A glutamate sat amid the leucines and isoleucines of this binding site, an acidic side chain on a largely hydrophobic stretch of beta strands. It belonged to the target, a phosphoesterase from Lachnospiraceae, which was paired with a 68-residue minibinder.

Target sequence: MKKILVLSDSHGNVNNMVTAVSRLQPDIIIHLGDCWADAEQLHRKFPMTIMEQVPGNCDCRQDIPERILLIEGKKILICHGHTFNVKAGYLNLEYAAEERKVDAALFGHTHRVFYDKHNRIAYMNPGSIGQPPYGIPPSYGILQVDGSSNTIATDVIYLEENN

Starting binder: QRRLARQARGDVDAAIAAYEAVLARDGRPPDPDLIALYLPPDGTVALRVYRRVGGELRLSRYRLRVPQ

Here is the predicted structure of the unmutated complex.
Amino acid sequence: MKKILVLSDSHGNVNNMVTAVSRLQPDIIIHLGDCWADAEQLHRKFPMTIMEQVPGNCDCRQDIPERILLIEGKKILICHGHTFNVKAGYLNLEYAAEERKVDAALFGHTHRVFYDKHNRIAYMNPGSIGQPPYGIPPSYGILQVDGSSNTIATDVIYLEENN
Amino acid sequence: QRRLARQARGDVDAAIAAYEAVLARDGRPPDPDLIALYLPPDGTVALRVYRRVGGELRLSRYRLRVPQ
């Protein structure tokens, strides 16, 4: 079983991500973009933790905007979501996930926590770890993948601040 | 020309098949902790393969052609 930290839309807040890593003690870190440089800083603090990242819409990079991750026999699409226009709805993302025959699709961009399961595919947005909507705490995702039980579990954790 | 690159980009099964071919050539190493796959525009498959062995993290990189 692998315990995976899913981070998105950090927008310069590396400290919130360090807190999330320290609390979760993950096997794997995924950063879904906005911003790529924040993920690079996080990786320098945790160089022995497996980490993958994709660029967001605020990242002026020419890196490929999506990855397929294979973890314990599960296929996981990761992207920021802007290339699939997720602010306008989820049809393009759902099509992409189905075409790629993935078990899960992870995205960000909207800064809003989202979970749904559709046609055997789990979809999760962890929300924003750095710039959540007004009145909402920063958040991160947990993905648990277990090849022996053939399961994917998703959860979202809010970083509750003292007042 | 661009159609062929787009078709290769969308086929996860071809990317997995390319990795299986690498395993066949290089023996059977321990199961990886994570494989990252992506499809560059040139019609190849790029792989990052992560293995944690004895507390060390090892990364192998491959660039493979998608079978026709």

All structures and outcomes here were computed, and none was confirmed by experiment. In the starting model, the binder's first strand formed backbone hydrogen bonds with target I68 and L70, while its second strand met that glutamate, E52. Each variant was made from the incumbent, the best design up to that point.

## L34I/Y38F

On the binder's first strand, L34 nestled among target I28, I50, L69 and I71, and Y38 lay against target I64 and R67. Predicted binding fell after L34I/Y38F, so the starting design stayed.

Both replacements kept those partners, though binder D33 lost touch with target I50. Isoleucine's earlier branching may have suited the hydrophobic cluster less well, but the missing tyrosine hydroxyl could also have mattered.

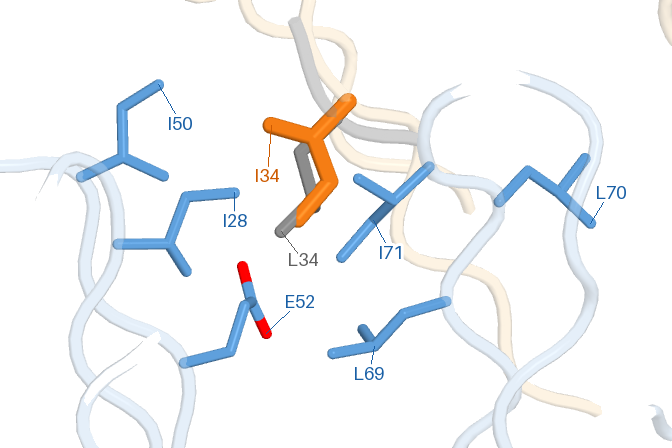
L34I, with the old side chain in gray, the new one in orange, and target residues including I28, I50, L69 and I71 in blue. The close-ups each come from a single predicted structure, whose polar contacts are dashed; only those that persist from model to model count as bonds in the text.

## V12A/L39M

Binder V12, in the second helix, rested on target I68 and K75, while L39 on the first strand grazed I64. The computed outcome of V12A/L39M was no real change, and neither mutation was kept.

A12 only brushed I68, and M39 found no lasting partner. The helix also lost its D13 salt bridge to target K75 and its I16 contact with target L70, suggesting that these added little.

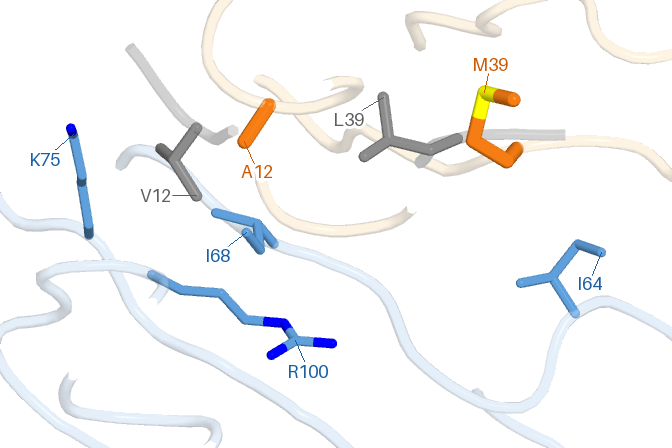
V12A/L39M near target I64, I68, K75 and R100.

## Y50N/E56A

Y50, on the binder's second strand, lay across target I50 and E52, hydrogen bonding to E52 and the backbone of M51. Third-strand E56 skimmed target M48. Versus the incumbent, Y50N/E56A was predicted to be a far weaker binder and was dropped.

N50 retained only the I50 contact, whereas A56 still skimmed M48. The likelier cause was therefore Y50N, since asparagine has neither tyrosine's reach nor its broad ring.

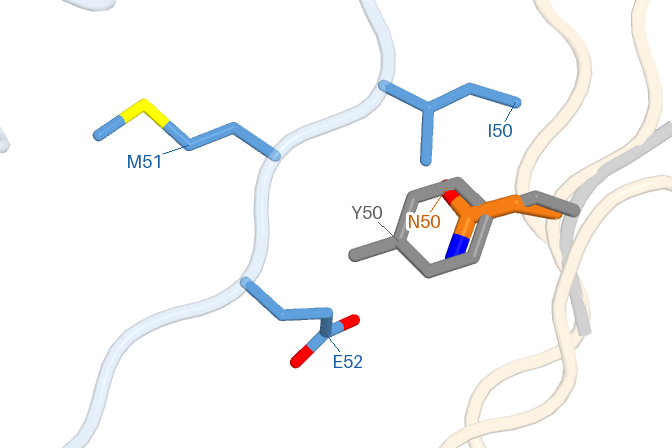
Y50N beside target I50, M51 and E52.

## L37M/P40F

Binder L37 paired its backbone with target I68 and leaned on I68 and L70. Farther along the first strand, P40 met target I64. Modelled binding improved after L37M/P40F, which became the incumbent.

M37 and F40 kept the same partners, and binder R9 gained a contact with target R100. Flexible methionine or the larger phenylalanine may have covered the hydrophobic surface better, though the contacts did not reveal which helped.

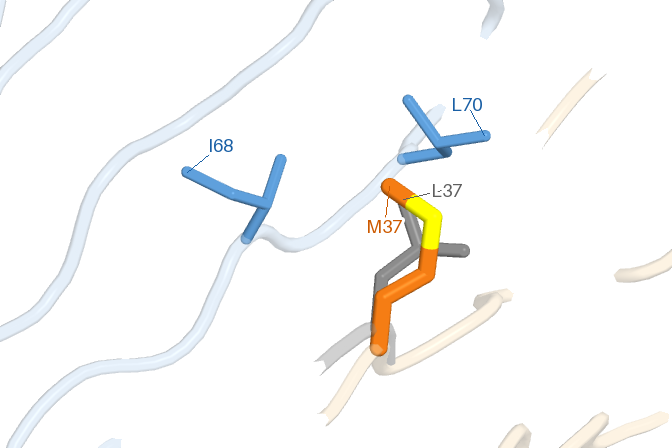
L37M against target I68 and L70.

## R9A/L39R

R9, in a binder loop, now touched target R100, and L39 remained at the fringe of target I64. R9A/L39R left predicted engagement about the same, and the incumbent stood.

Neither new residue held a steady contact. Binder Y38 traded the hydrogen bonds it had by then formed with target E52 and R67 for packing against I64, P65 and E66. Both R9 and L39 appeared dispensable.

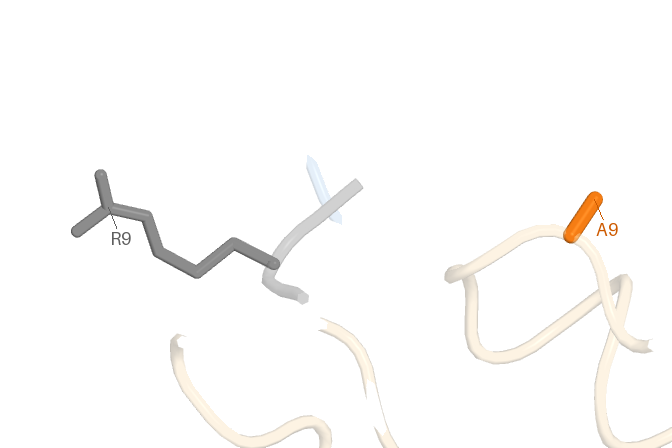
R9A, with the old binder laid onto the new pose and no target residue near enough to draw.

## D33Y/L34Y

On the first strand, binder D33 formed a salt bridge with target K2 and touched I50, while L34 occupied the hydrophobic cluster. The D33Y/L34Y variant was expected to bind far more weakly than the incumbent and was discarded.

The binder could no longer be placed reliably, leaving no new contacts to interpret. Crowding by the tyrosines and loss of the charge pair were both plausible causes.

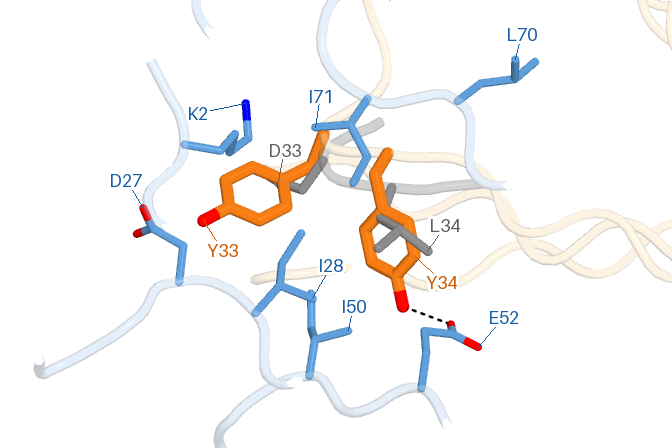
D33Y/L34Y with target residues including K2, I28, I50 and I71.

## I35V/Y38S

Binder I35 held target L70 through backbone pairing and packing. Y38 hydrogen bonded to target E52 and R67 and rested against the latter. Predicted binding rose after I35V/Y38S, and both mutations were carried forward.

V35 preserved the L70 interactions, while S38 hydrogen bonded to R67 and touched I64. Binder V12 gained target R100, A36 gained R67, and D13 formed a salt bridge with K101. Smaller side chains may have let the binder settle more comfortably, but neither mutation could be credited alone.

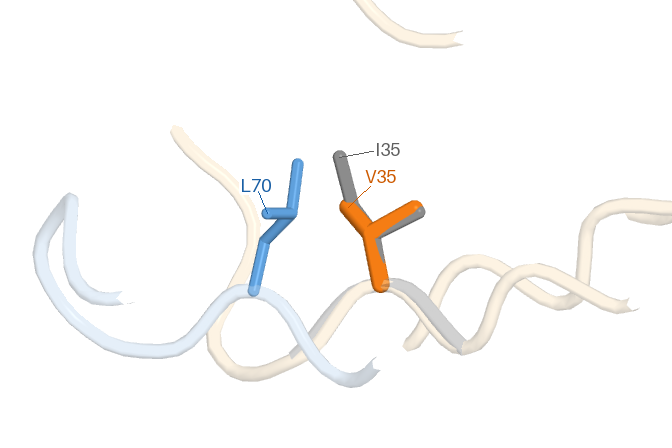
I35V next to target L70.

## R9W/L34P

In the new incumbent, binder R9 lay against target E99, and L34 still sat among target I28, I50, L69 and I71. The computed outcome of R9W/L34P was a large loss, and it was rejected.

W9 reached target E66 and R100, but P34 lost L69 and I71, and neighbouring V35 stopped packing against target L70. Proline was the stronger suspect, being short and poorly suited to a regular strand.

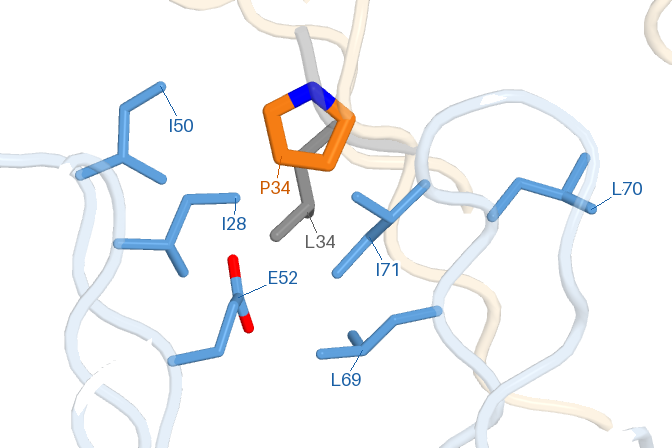
L34P with target residues including I28, I50, L69 and I71.

## Q1S/R9A

Q1, at the binder's tip, glanced off target T83, while R9 touched E99. Q1S/R9A was modelled as about as good a binder as the incumbent, which remained.

S1 had no stable partner, A9 still reached E99, and binder A8 picked up target R100. Arginine's length and charge seemed unnecessary even beside a glutamate.

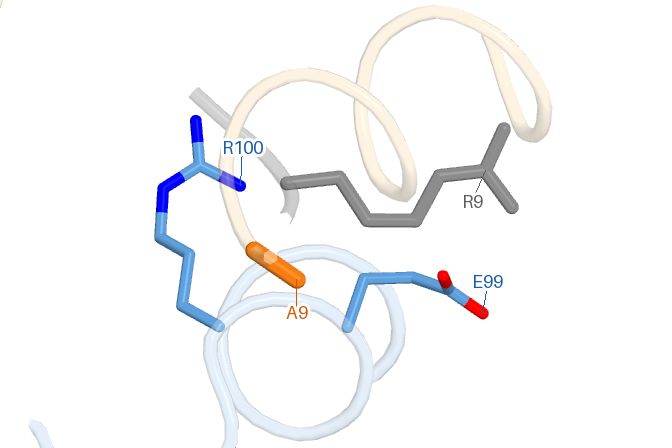
R9A near target E99 and R100.

## L4Y/R6E

In the binder's first helix, L4 and R6 made marginal contact with target R100 and E99, respectively. Predicted binding was essentially unchanged after L4Y/R6E, so it was not adopted.

Neither replacement engaged the target consistently, while binder R48 gained packing against target R67. These helix positions were probably too peripheral for even a charge reversal to register.

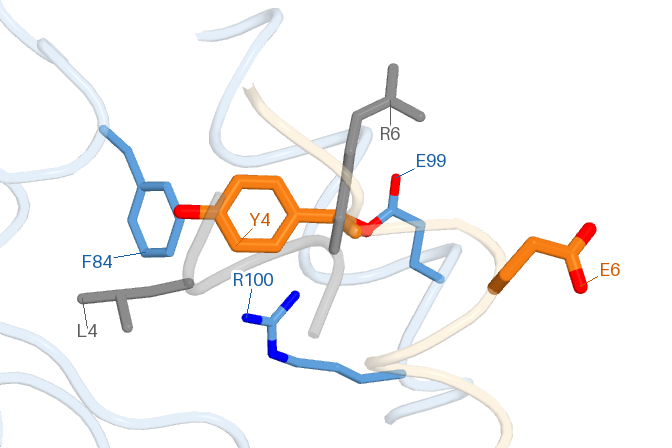
L4Y/R6E near target F84, E99 and R100, with the old binder laid onto the new pose.

## R6E/R9A

Binder R6 and R9 both bordered target E99, R6 only faintly. Replacing them through R6E/R9A made no appreciable difference to modelled engagement, and the incumbent stayed.

A9 kept the contact, and E6 brought a negative charge close to E99. Any repulsion was apparently mild, perhaps because water screens charges at the rim of an interface.

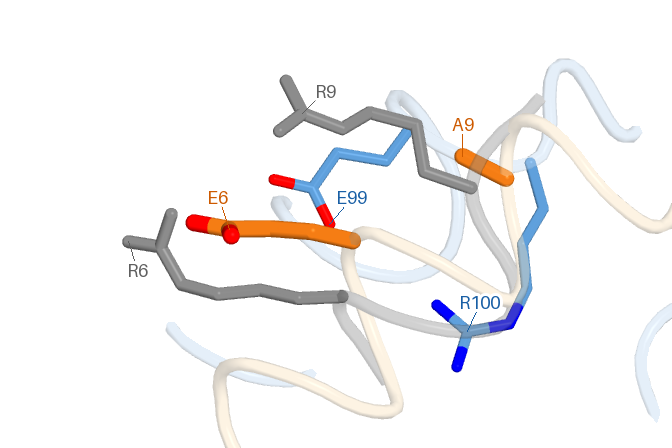
R6E/R9A beside target E99 and R100.

## L4Y/Q7A

Binder L4 grazed target R100, while Q7 in the same helix had no regular partner. Against the incumbent, L4Y/Q7A was predicted to bind about equally well and was left behind.

Y4 made a backbone hydrogen bond to R100, and A7 stayed unengaged. The added bond brought no evident benefit, possibly because it merely replaced one to water.

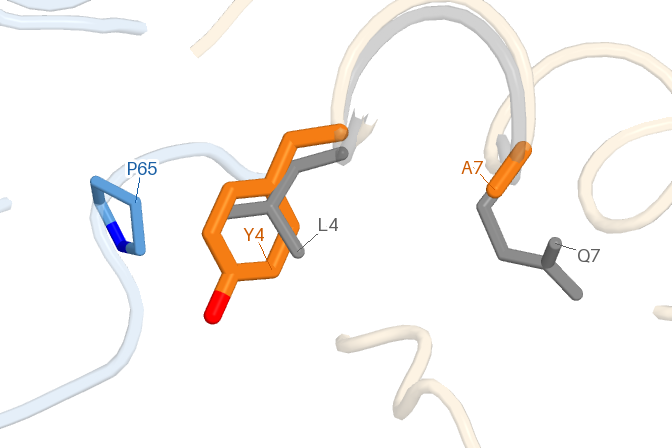
L4Y/Q7A with target P65.

## D13Q/L34S

From the second helix, binder D13 formed a salt bridge with target K101, while L34 filled the hydrophobic cluster. Computed binding declined after D13Q/L34S, and the variant was set aside.

Q13 lost the bridge, and S34 touched only target I71. Binder Y50 also lost its hold on target E52. Putting a small polar residue among hydrophobic ones probably hurt, although D13Q may have contributed.

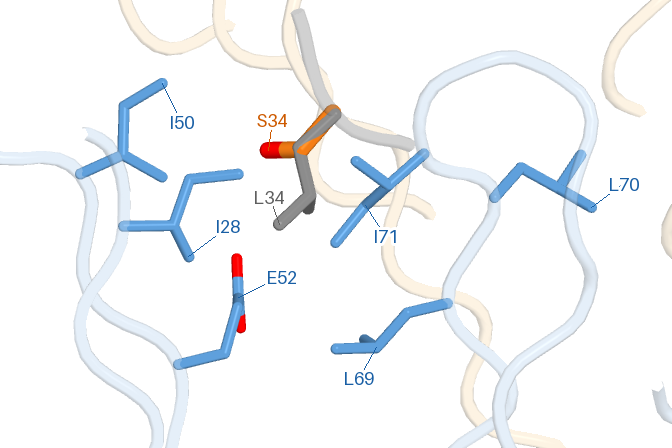
L34S with target residues including I28, I50, E52 and I71.

## L4Y/A5R

Binder L4 hovered at the edge of target R100, and its helix neighbour A5 lightly brushed A96, E99 and R100. The predicted result of L4Y/A5R was no clear change, leaving the incumbent in place.

Y4 made no lasting contact, R5 reached target F84, and binder D13 lost its bridge to target K101. Either the gain and loss cancelled or neither mattered much.

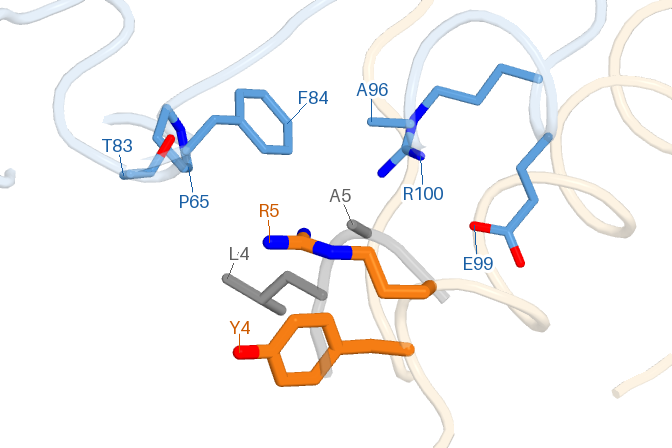
L4Y/A5R near target residues including F84, A96, E99 and R100.

## M37F/S60T

Binder M37 paired with the backbone of target I68 and covered I68 and L70. S60, on the third strand, had no steady target partner. M37F/S60T was expected to bind much like the incumbent and was not retained.

F37 preserved methionine's interactions, although binder I16 and V35 stopped packing against L70. Position 37 seemed to accept several hydrophobic shapes, with the ring perhaps making up for contacts lost nearby.

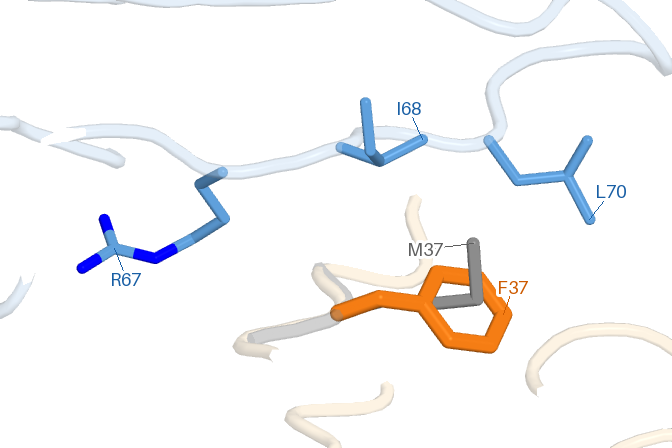
M37F against target R67, I68 and L70.

## V35P/L57Q

Binder V35 was paired backbone to backbone with target L70, while third-strand L57 rested on target M48 and I50. Modelled binding dropped sharply after V35P/L57Q, and the incumbent held.

No trustworthy pose emerged. Proline lacks the amide hydrogen used in strand pairing, and glutamine is a polar substitute for leucine, so either mutation could have undermined the interface.

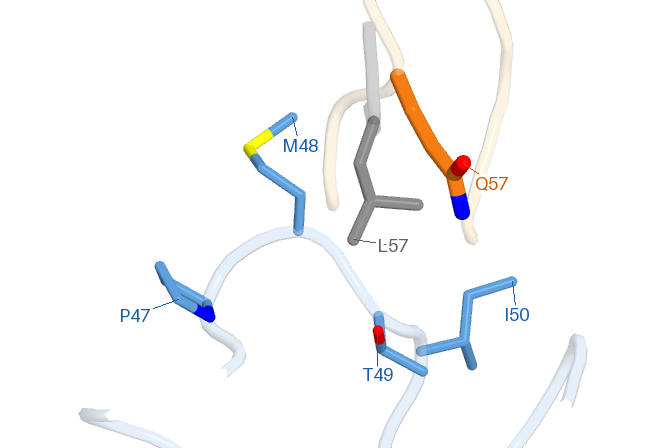
L57Q near target P47, M48, T49 and I50, with the variant laid onto the earlier design's pose.

## D33W/Y50F

Binder D33 paired its charge with target K2, and Y50 hydrogen bonded to target M51 and E52. The outcome of D33W/Y50F for predicted engagement was a loss, so neither mutation was kept.

W33 lay against target K2, D27 and I50 without a salt bridge. F50 kept its packing but, lacking a hydroxyl, lost the hydrogen bonds. Packing apparently could not replace the polar interactions at one or both positions.

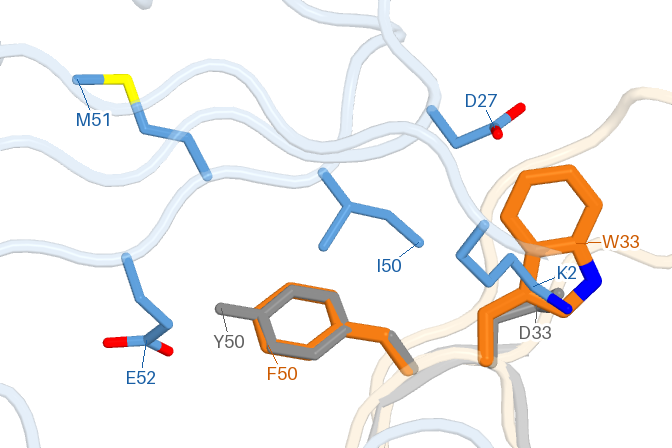
D33W/Y50F with target K2, D27, I50, M51 and E52.

## G10I/R48K

G10, in the binder's second helix, had no stable contact. Second-strand R48 formed a salt bridge with target E52, close to the like charge of target R67. G10I/R48K was predicted to bind about as well as the incumbent and did not replace it.

I10 remained unengaged, and K48 reproduced both charge interactions, suggesting that either basic residue could serve.

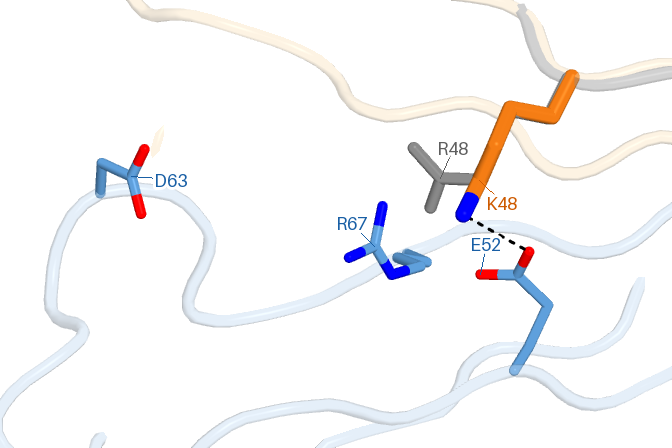
R48K near target E52, D63 and R67.

## What the predictions favored

The best design overall was the I35V/Y38S variant, which inherited L37M/P40F and was predicted to bind better than the start.

Final binder: QRRLARQARGDVDAAIAAYEAVLARDGRPPDPDLVAMSLFPDGTVALRVYRRVGGELRLSRYRLRVPQ

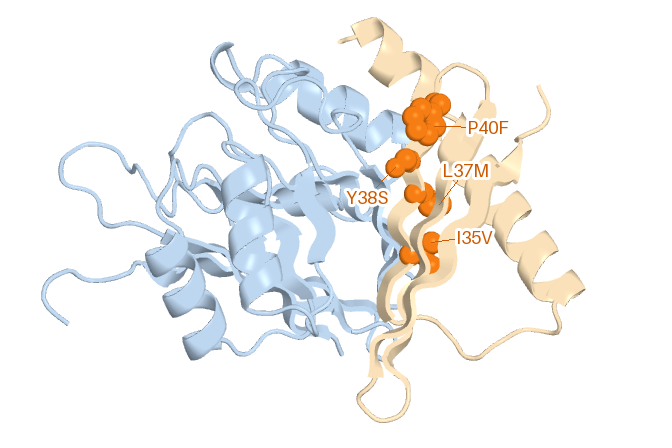
The final complex, with the target in pale blue, the binder in pale orange, and the I35V/L37M/Y38S/P40F side chains as orange spheres.

The predictions favored a binder strand paired with target I68 and L70 through positions 37 and 35, with leucine at 34 reaching into the target's I28, I50, L69 and I71 cluster. The best strand combined valine at 35, methionine at 37 (phenylalanine was tolerated), a small hydrogen-bonding serine at 38 and phenylalanine at 40 against target I64.

Around that strand, they favored an acid at binder 33 for target K2, a basic residue at 48 for E52, and tyrosine at 50 for E52 and the M51 backbone, with binder L57 covering target M48 and I50. Mutations among the binder's first ten residues made little difference.

Because mutations came in pairs, these individual roles remained inferences. Still, the predictions argued against replacing L34, putting proline at 34 or 35, or giving up the polar groups of D33 and Y50.